Mutating a minibinder against a bacterial GNAT family N-acetyltransferase

The target was a bacterial GNAT family N-acetyltransferase: METKIIRIRQLELSDTSQLAALANNKNIWDNLRDYFPHPYTQNDAKFFIELSGKQKPTHNFAVEFNGELCGVVGLVAQKDVYKKTAEIGYWIGEGFWGKGIASEAVRLLTAYGFSVLGFVRIFSGVFEYNIASMKVLEKSGFKKEAIFKDAIYKNGKIYNEHRYYLLNREHAV

The starting minibinder was: MKFKTDEERDKFFEENYDALLEFLKEEPEGYTDDEMSDILDLIIKYSKKGVSLTTMLYYFLGF

All structures and outcomes here were computed, and none was confirmed by experiment.

Round 1 tried G30->E + V51->T in the binder's loops, where the G30 backbone hydrogen-bonded to target K56 and V51 rested against target N43. Predicted affinity fell, so the starting design remained the template. E30 only grazed target K56, and T51 only grazed target N43 and D44. The loops may favor a flexible glycine and a nonpolar valine, though the two effects could not be separated.

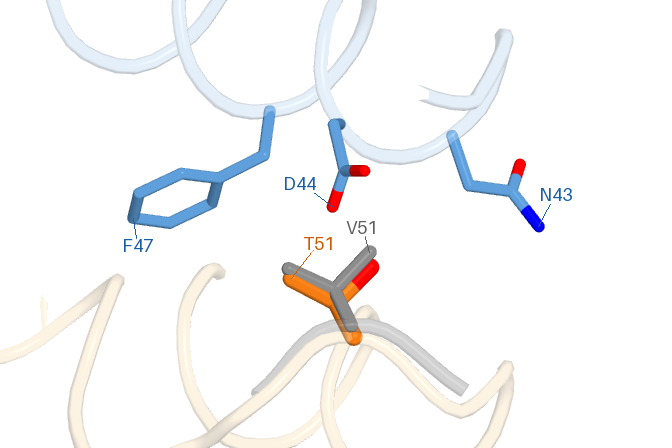
V51->T near target N43, D44 and F47, with the old side chain gray, the new one orange and target residues blue. The close-ups each come from a single predicted structure, whose polar contacts are dashed; only those that persist from model to model count as bonds in the text.

Round 2 introduced L21->K + M36->I in binder helices 1 and 2, where neither residue had a lasting target contact. This variant was predicted to bind better and became the template. The new side chains also stayed off the target, so contacts did not explain the gain. An effect on the binder's own fold was one possibility.

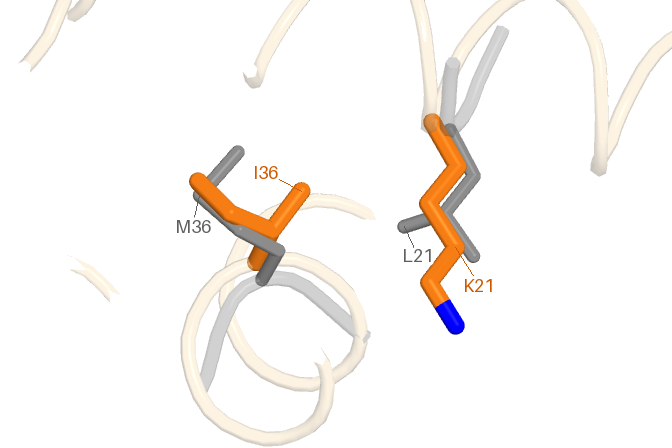
L21->K + M36->I, with no target residue near enough to show.

Round 3 made L42->N + M56->V. From helix 2, L42 nestled among target F47, E50, L51 and K54, while M56 met F47 from helix 3. The modelled interaction got much weaker, and the binder could not be placed reliably. A polar asparagine and a shorter valine probably covered this largely hydrophobic patch poorly.

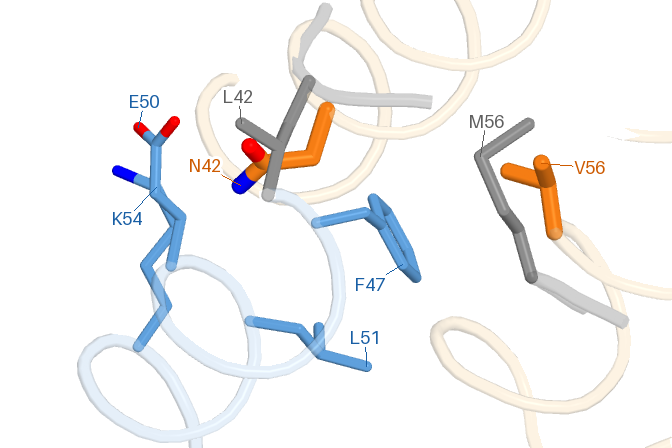
L42->N + M56->V laid onto the template's pose, with target F47, E50, L51 and K54.

Round 4 changed helix 3 with M56->L + Y59->F. Both original residues touched target F47, and Y59 also lay against target Y35 and F48. The pair was predicted to impair binding severely. L56 still reached target F47, but F59 traded target Y35 for P37 and Y40, and backbone hydrogen bonds from binder L61 and F63 disappeared. Either the branched leucine or the missing hydroxyl may have reseated the helix.

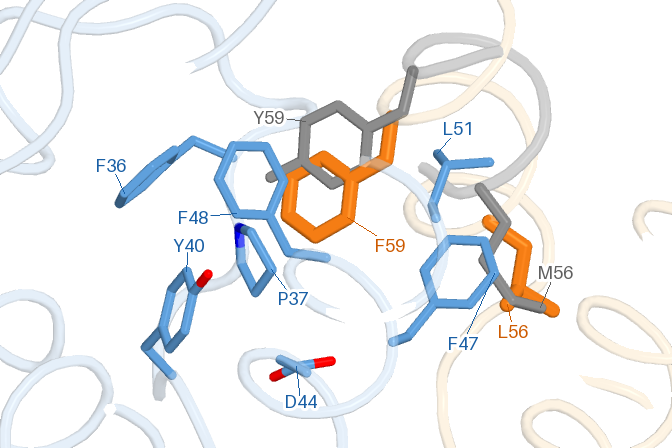
M56->L + Y59->F among target F36, P37, Y40, D44, F47, F48 and L51.

Round 5 tested Y31->S + M56->S. Loop residue Y31 lay against target Q55 and K56 and hydrogen-bonded to the K56 backbone, while M56 touched target F47. Predicted affinity fell sharply. S56 kept its contact, but S31 came away, and binder G30 and E35 lost target K56 too. Serine was probably too short to anchor the loop.

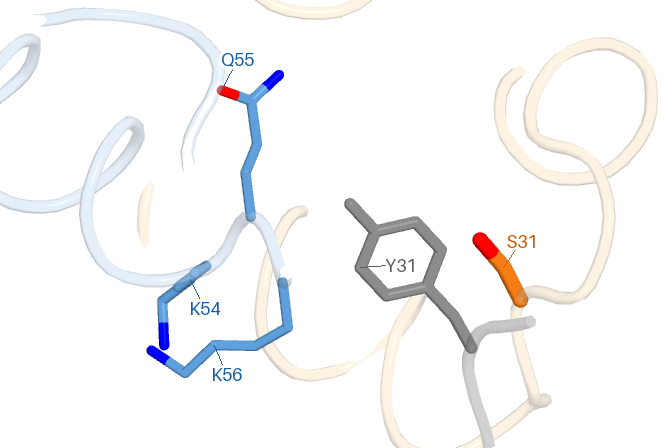
Y31->S beside target K54, Q55 and K56.

Round 6 placed E35->D + L42->W in helix 2, where E35 formed a salt bridge with target K56 and L42 sat on the helix bearing target F47. The mutations were predicted to destabilize the complex greatly. W42 kept leucine's partners and added a hydrogen bond to target E50, but binder D35, G30 and Y31 all lost target K56. Aspartate's shorter reach or tryptophan's bulk could have been responsible.

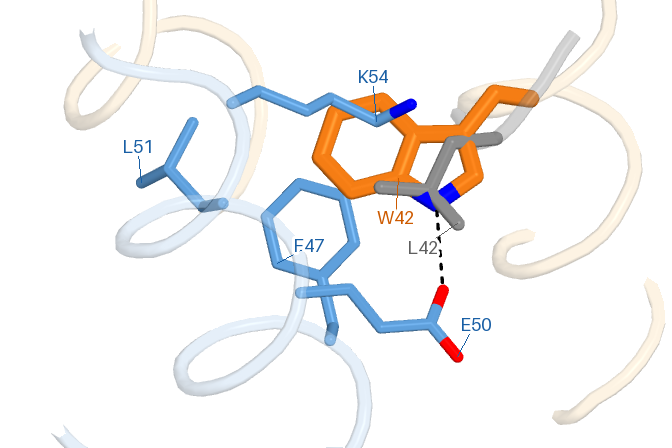
L42->W with target F47, E50, L51 and K54.

Round 7 combined V51->H + T55->I. V51 touched target N43, while T55 in helix 3 contacted target Y35 and P37 and hydrogen-bonded to the Y35 backbone. The variant was predicted to bind far worse, and no dependable arrangement emerged. Isoleucine lacked the hydroxyl for that bond, and histidine may have been a poor fit in valine's place.

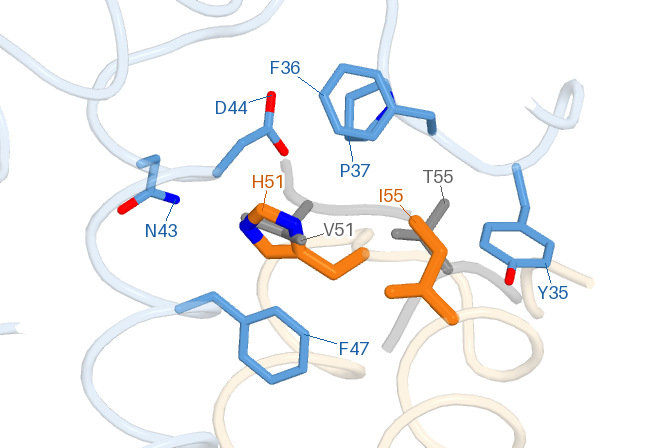
V51->H + T55->I with target Y35, F36, P37, N43, D44 and F47.

Round 8 made I43->F alone, at a helix 2 position touching target F47. The modelled interaction got weaker. F43 still met F47, and new contacts appeared elsewhere, but binder T55 lost its hydrogen bond to target Y35 and binder Y59 left that same residue. The larger ring may have nudged helix 3 aside.

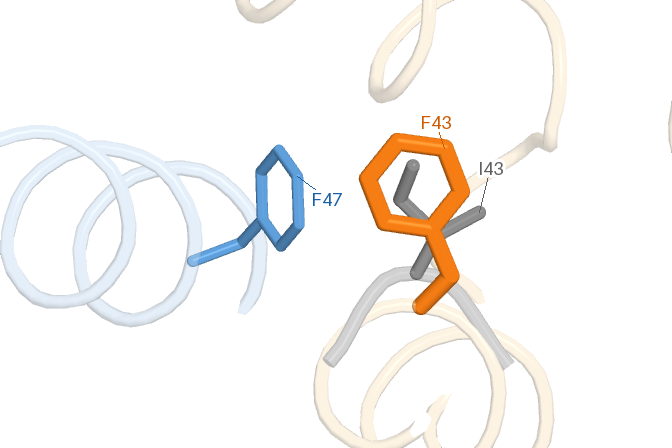
I43->F next to target F47.

Round 9 tried L42->I + V51->I, at residues facing target F47, E50, L51 and K54, and target N43, respectively. Predicted affinity fell steeply. I42 missed target L51, while I51 extended to target D44 and F47. Binder I43 lost target F47, and hydrogen bonds from binder K49 and T55 vanished. Both sites stayed hydrophobic, which suggested that shape mattered as well as chemistry.

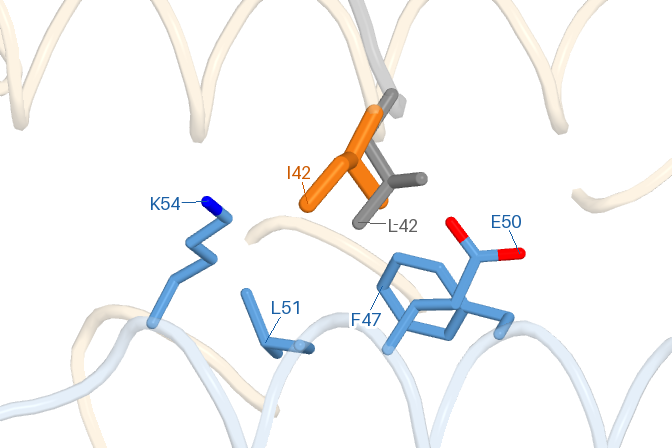
L42->I with target F47, E50, L51 and K54.

Round 10 introduced K49->F + G62->V. K49 in helix 2 leaned on target N43 and hydrogen-bonded to it through the backbone, while loop residue G62 skimmed target V76 and A77. The pair was predicted to impair binding. F49 kept the contact without the bond, V62 gained nothing, and the backbone bond of binder F63 switched from target Y35 to Q55. The added hydrophobic surface apparently found little to bury against.

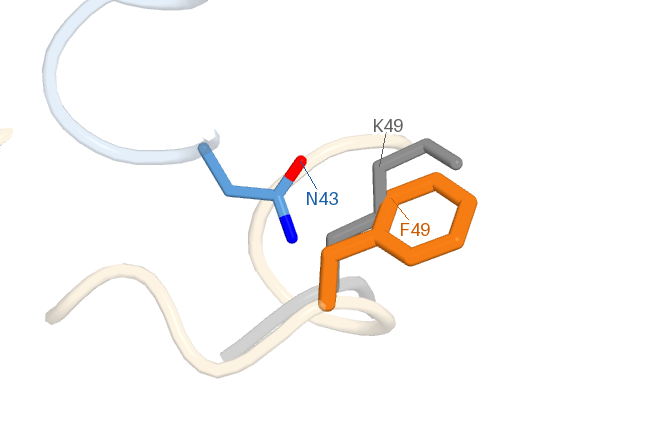
K49->F beside target N43.

Round 11 altered helix 3 with F60->L + L61->V. F60 touched target L51, and the L61 backbone hydrogen-bonded to target K79. This design was predicted to bind worse. L60 retained its partner, but V61 merely brushed target V76 and K79, and binder F63 lost its bond to target Y35. The smaller side chains may have loosened the binder's tail.

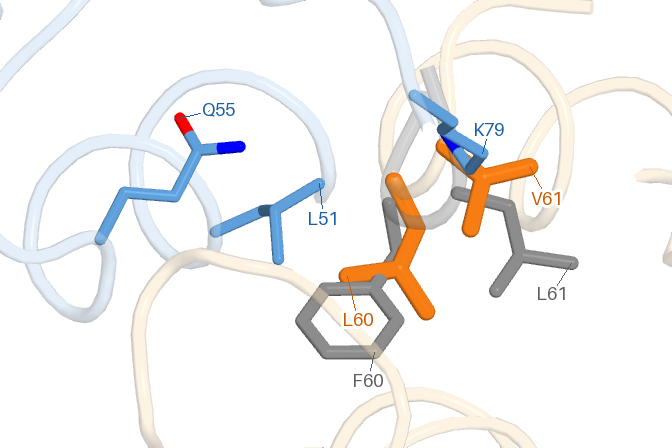
F60->L + L61->V with target L51, Q55 and K79.

Round 12 tested Y46->V in helix 2, where tyrosine spanned target N43, K46, F47 and E50 and hydrogen-bonded to E50. The modelled interaction got far weaker, leaving the binder's position uncertain. Valine could replace neither the broad ring nor the hydroxyl, so this single mutation pointed to Y46 as an anchor.

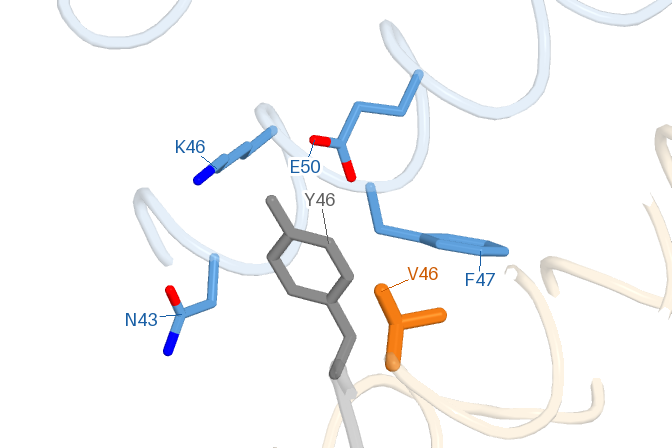
Y46->V with target N43, K46, F47 and E50.

Round 13 made F60->Y, adding a hydroxyl to the ring that touched target L51. The mutation was predicted to destabilize the complex. Y60 instead met target F47 and F48 and hydrogen-bonded to target Y40, while binder G30 and Y31 lost target K56. Satisfying the hydroxyl may have shifted the binder at that loop's expense.

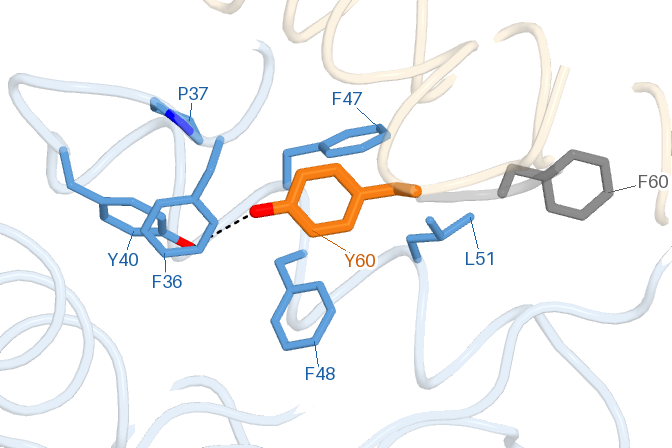
F60->Y with the old binder laid onto the new pose, near target F36, P37, Y40, F47, F48 and L51.

Round 14 tried V51->F at the loop position beside target N43. Predicted affinity fell a long way. F51 reached target D44 and F47 as well, yet binder G30 and Y31 again parted from target K56. The ring probably acted as a wedge, lifting the other end of the interface.

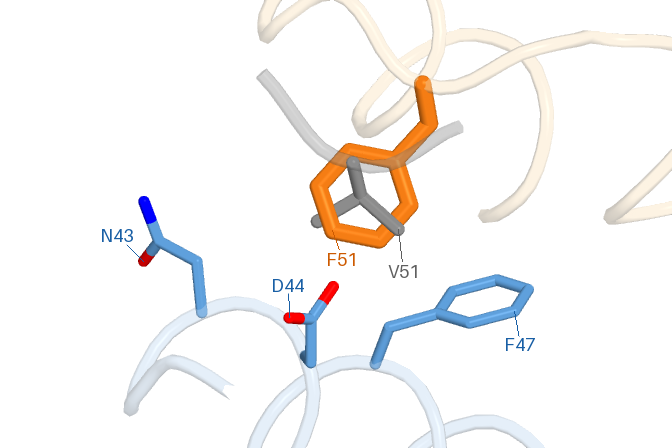
V51->F with target N43, D44 and F47.

Round 15 introduced P28->A at a loop position with no persistent target contact. It was predicted to improve binding and was carried into the template. A28 stayed off the target too, while the backbone of binder Y59 gained a hydrogen bond to target Q55 and that of binder L61 lost one to target K79. This exchange did not clearly explain the result, though removing proline's constraint may have let the loop settle.

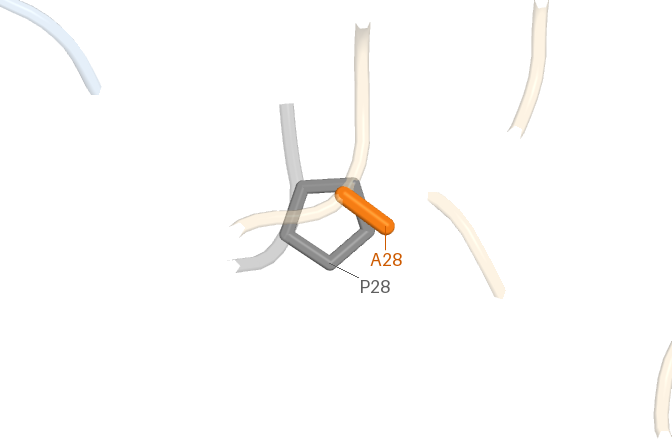
P28->A, with no target residue near enough to show.

Round 16 paired E27->Q + K45->E. The E27 backbone in helix 1 hydrogen-bonded to target K79, and K45 in helix 2 formed a salt bridge with target E50. Predicted affinity held about level, and the template was kept. The bridge disappeared and Q27 only skimmed target K79, but binder L61 regained its bond there. The bridge was perhaps dispensable, or its loss was offset.

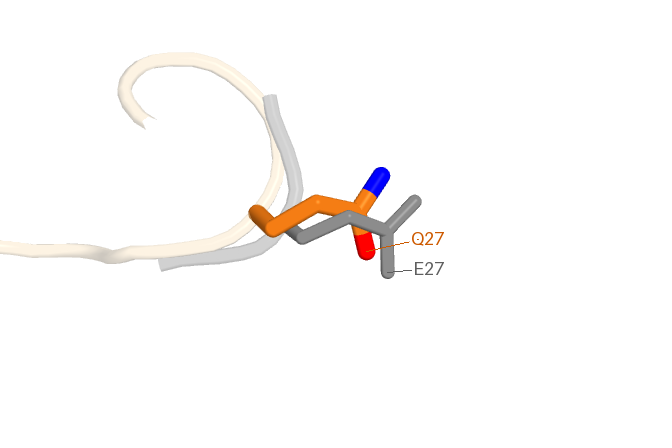
E27->Q, with no target residue close enough to draw.

Round 17 made D34->E at a helix 2 position that did not engage the target. The modelled interaction was essentially unchanged, so the template stayed. E34 also made no lasting contact, and a longer side chain of the same charge presumably mattered little there.

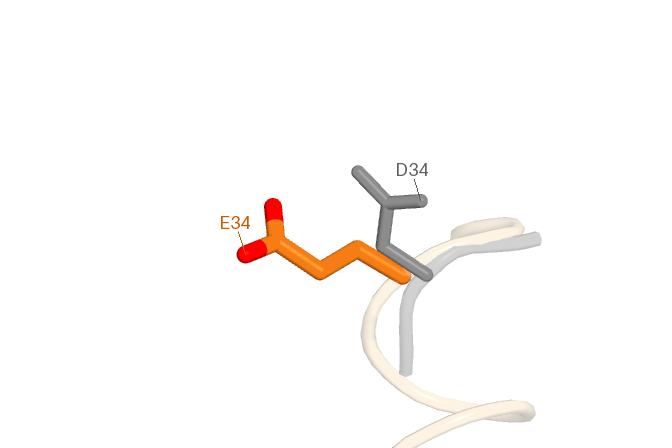
D34->E, with no target residue near enough to appear.

Round 18 tested Y31->E, replacing the loop tyrosine that lay against target Q55 and K56. The variant was predicted to bind worse. E31 found no steady partner, binder E35 lost its salt bridge, and binder I39 left target K54. As with serine, the missing ring was the likely cause, and a negative charge near the target's lysines did not compensate.

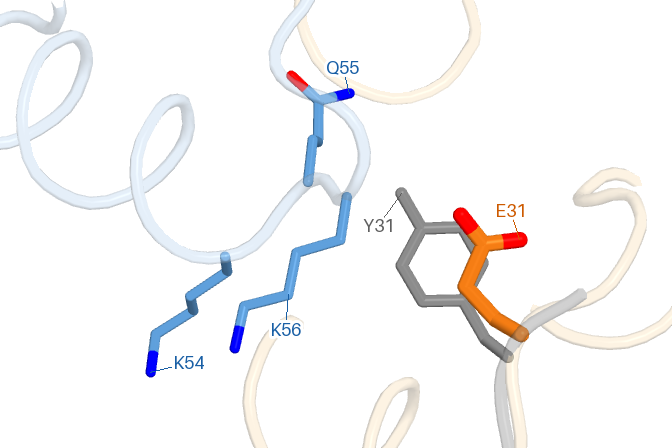
Y31->E beside target K54, Q55 and K56.

The best design carried L21->K + M36->I + P28->A and was predicted to bind far better than the start, with a confidently modelled interface: MKFKTDEERDKFFEENYDALKEFLKEEAEGYTDDEISDILDLIIKYSKKGVSLTTMLYYFLGF

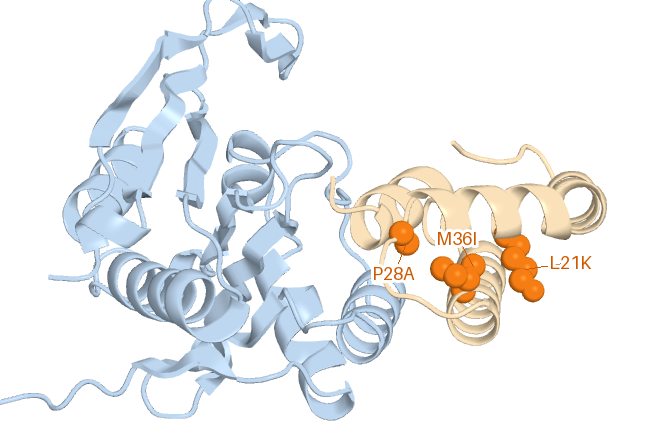
The final complex, with the target pale blue, the binder pale orange and side chains differing from the start as orange spheres.

For this target, the predictions favored a closely fitted hydrophobic cover over target F47 and L51, supplied by binder L42, I43, M56, Y59 and F60, although L42, M56 and Y59 were only mutated in pairs. Single mutations supported tyrosine at binder positions 31 and 46, each combining ring packing with a hydrogen bond, along with isoleucine at 43, a compact valine at 51 and phenylalanine at 60. The preferred designs also held target K56 through binder G30, Y31 and E35, and the target Y35 backbone through the hydroxyl of binder T55.

The predictions disfavored extra bulk at binder positions 43 and 51, removal of either anchoring tyrosine, and new contacts gained at the cost of the hold on target K56. Their gains came from mutating positions outside the contact surface while leaving the side chains on it intact.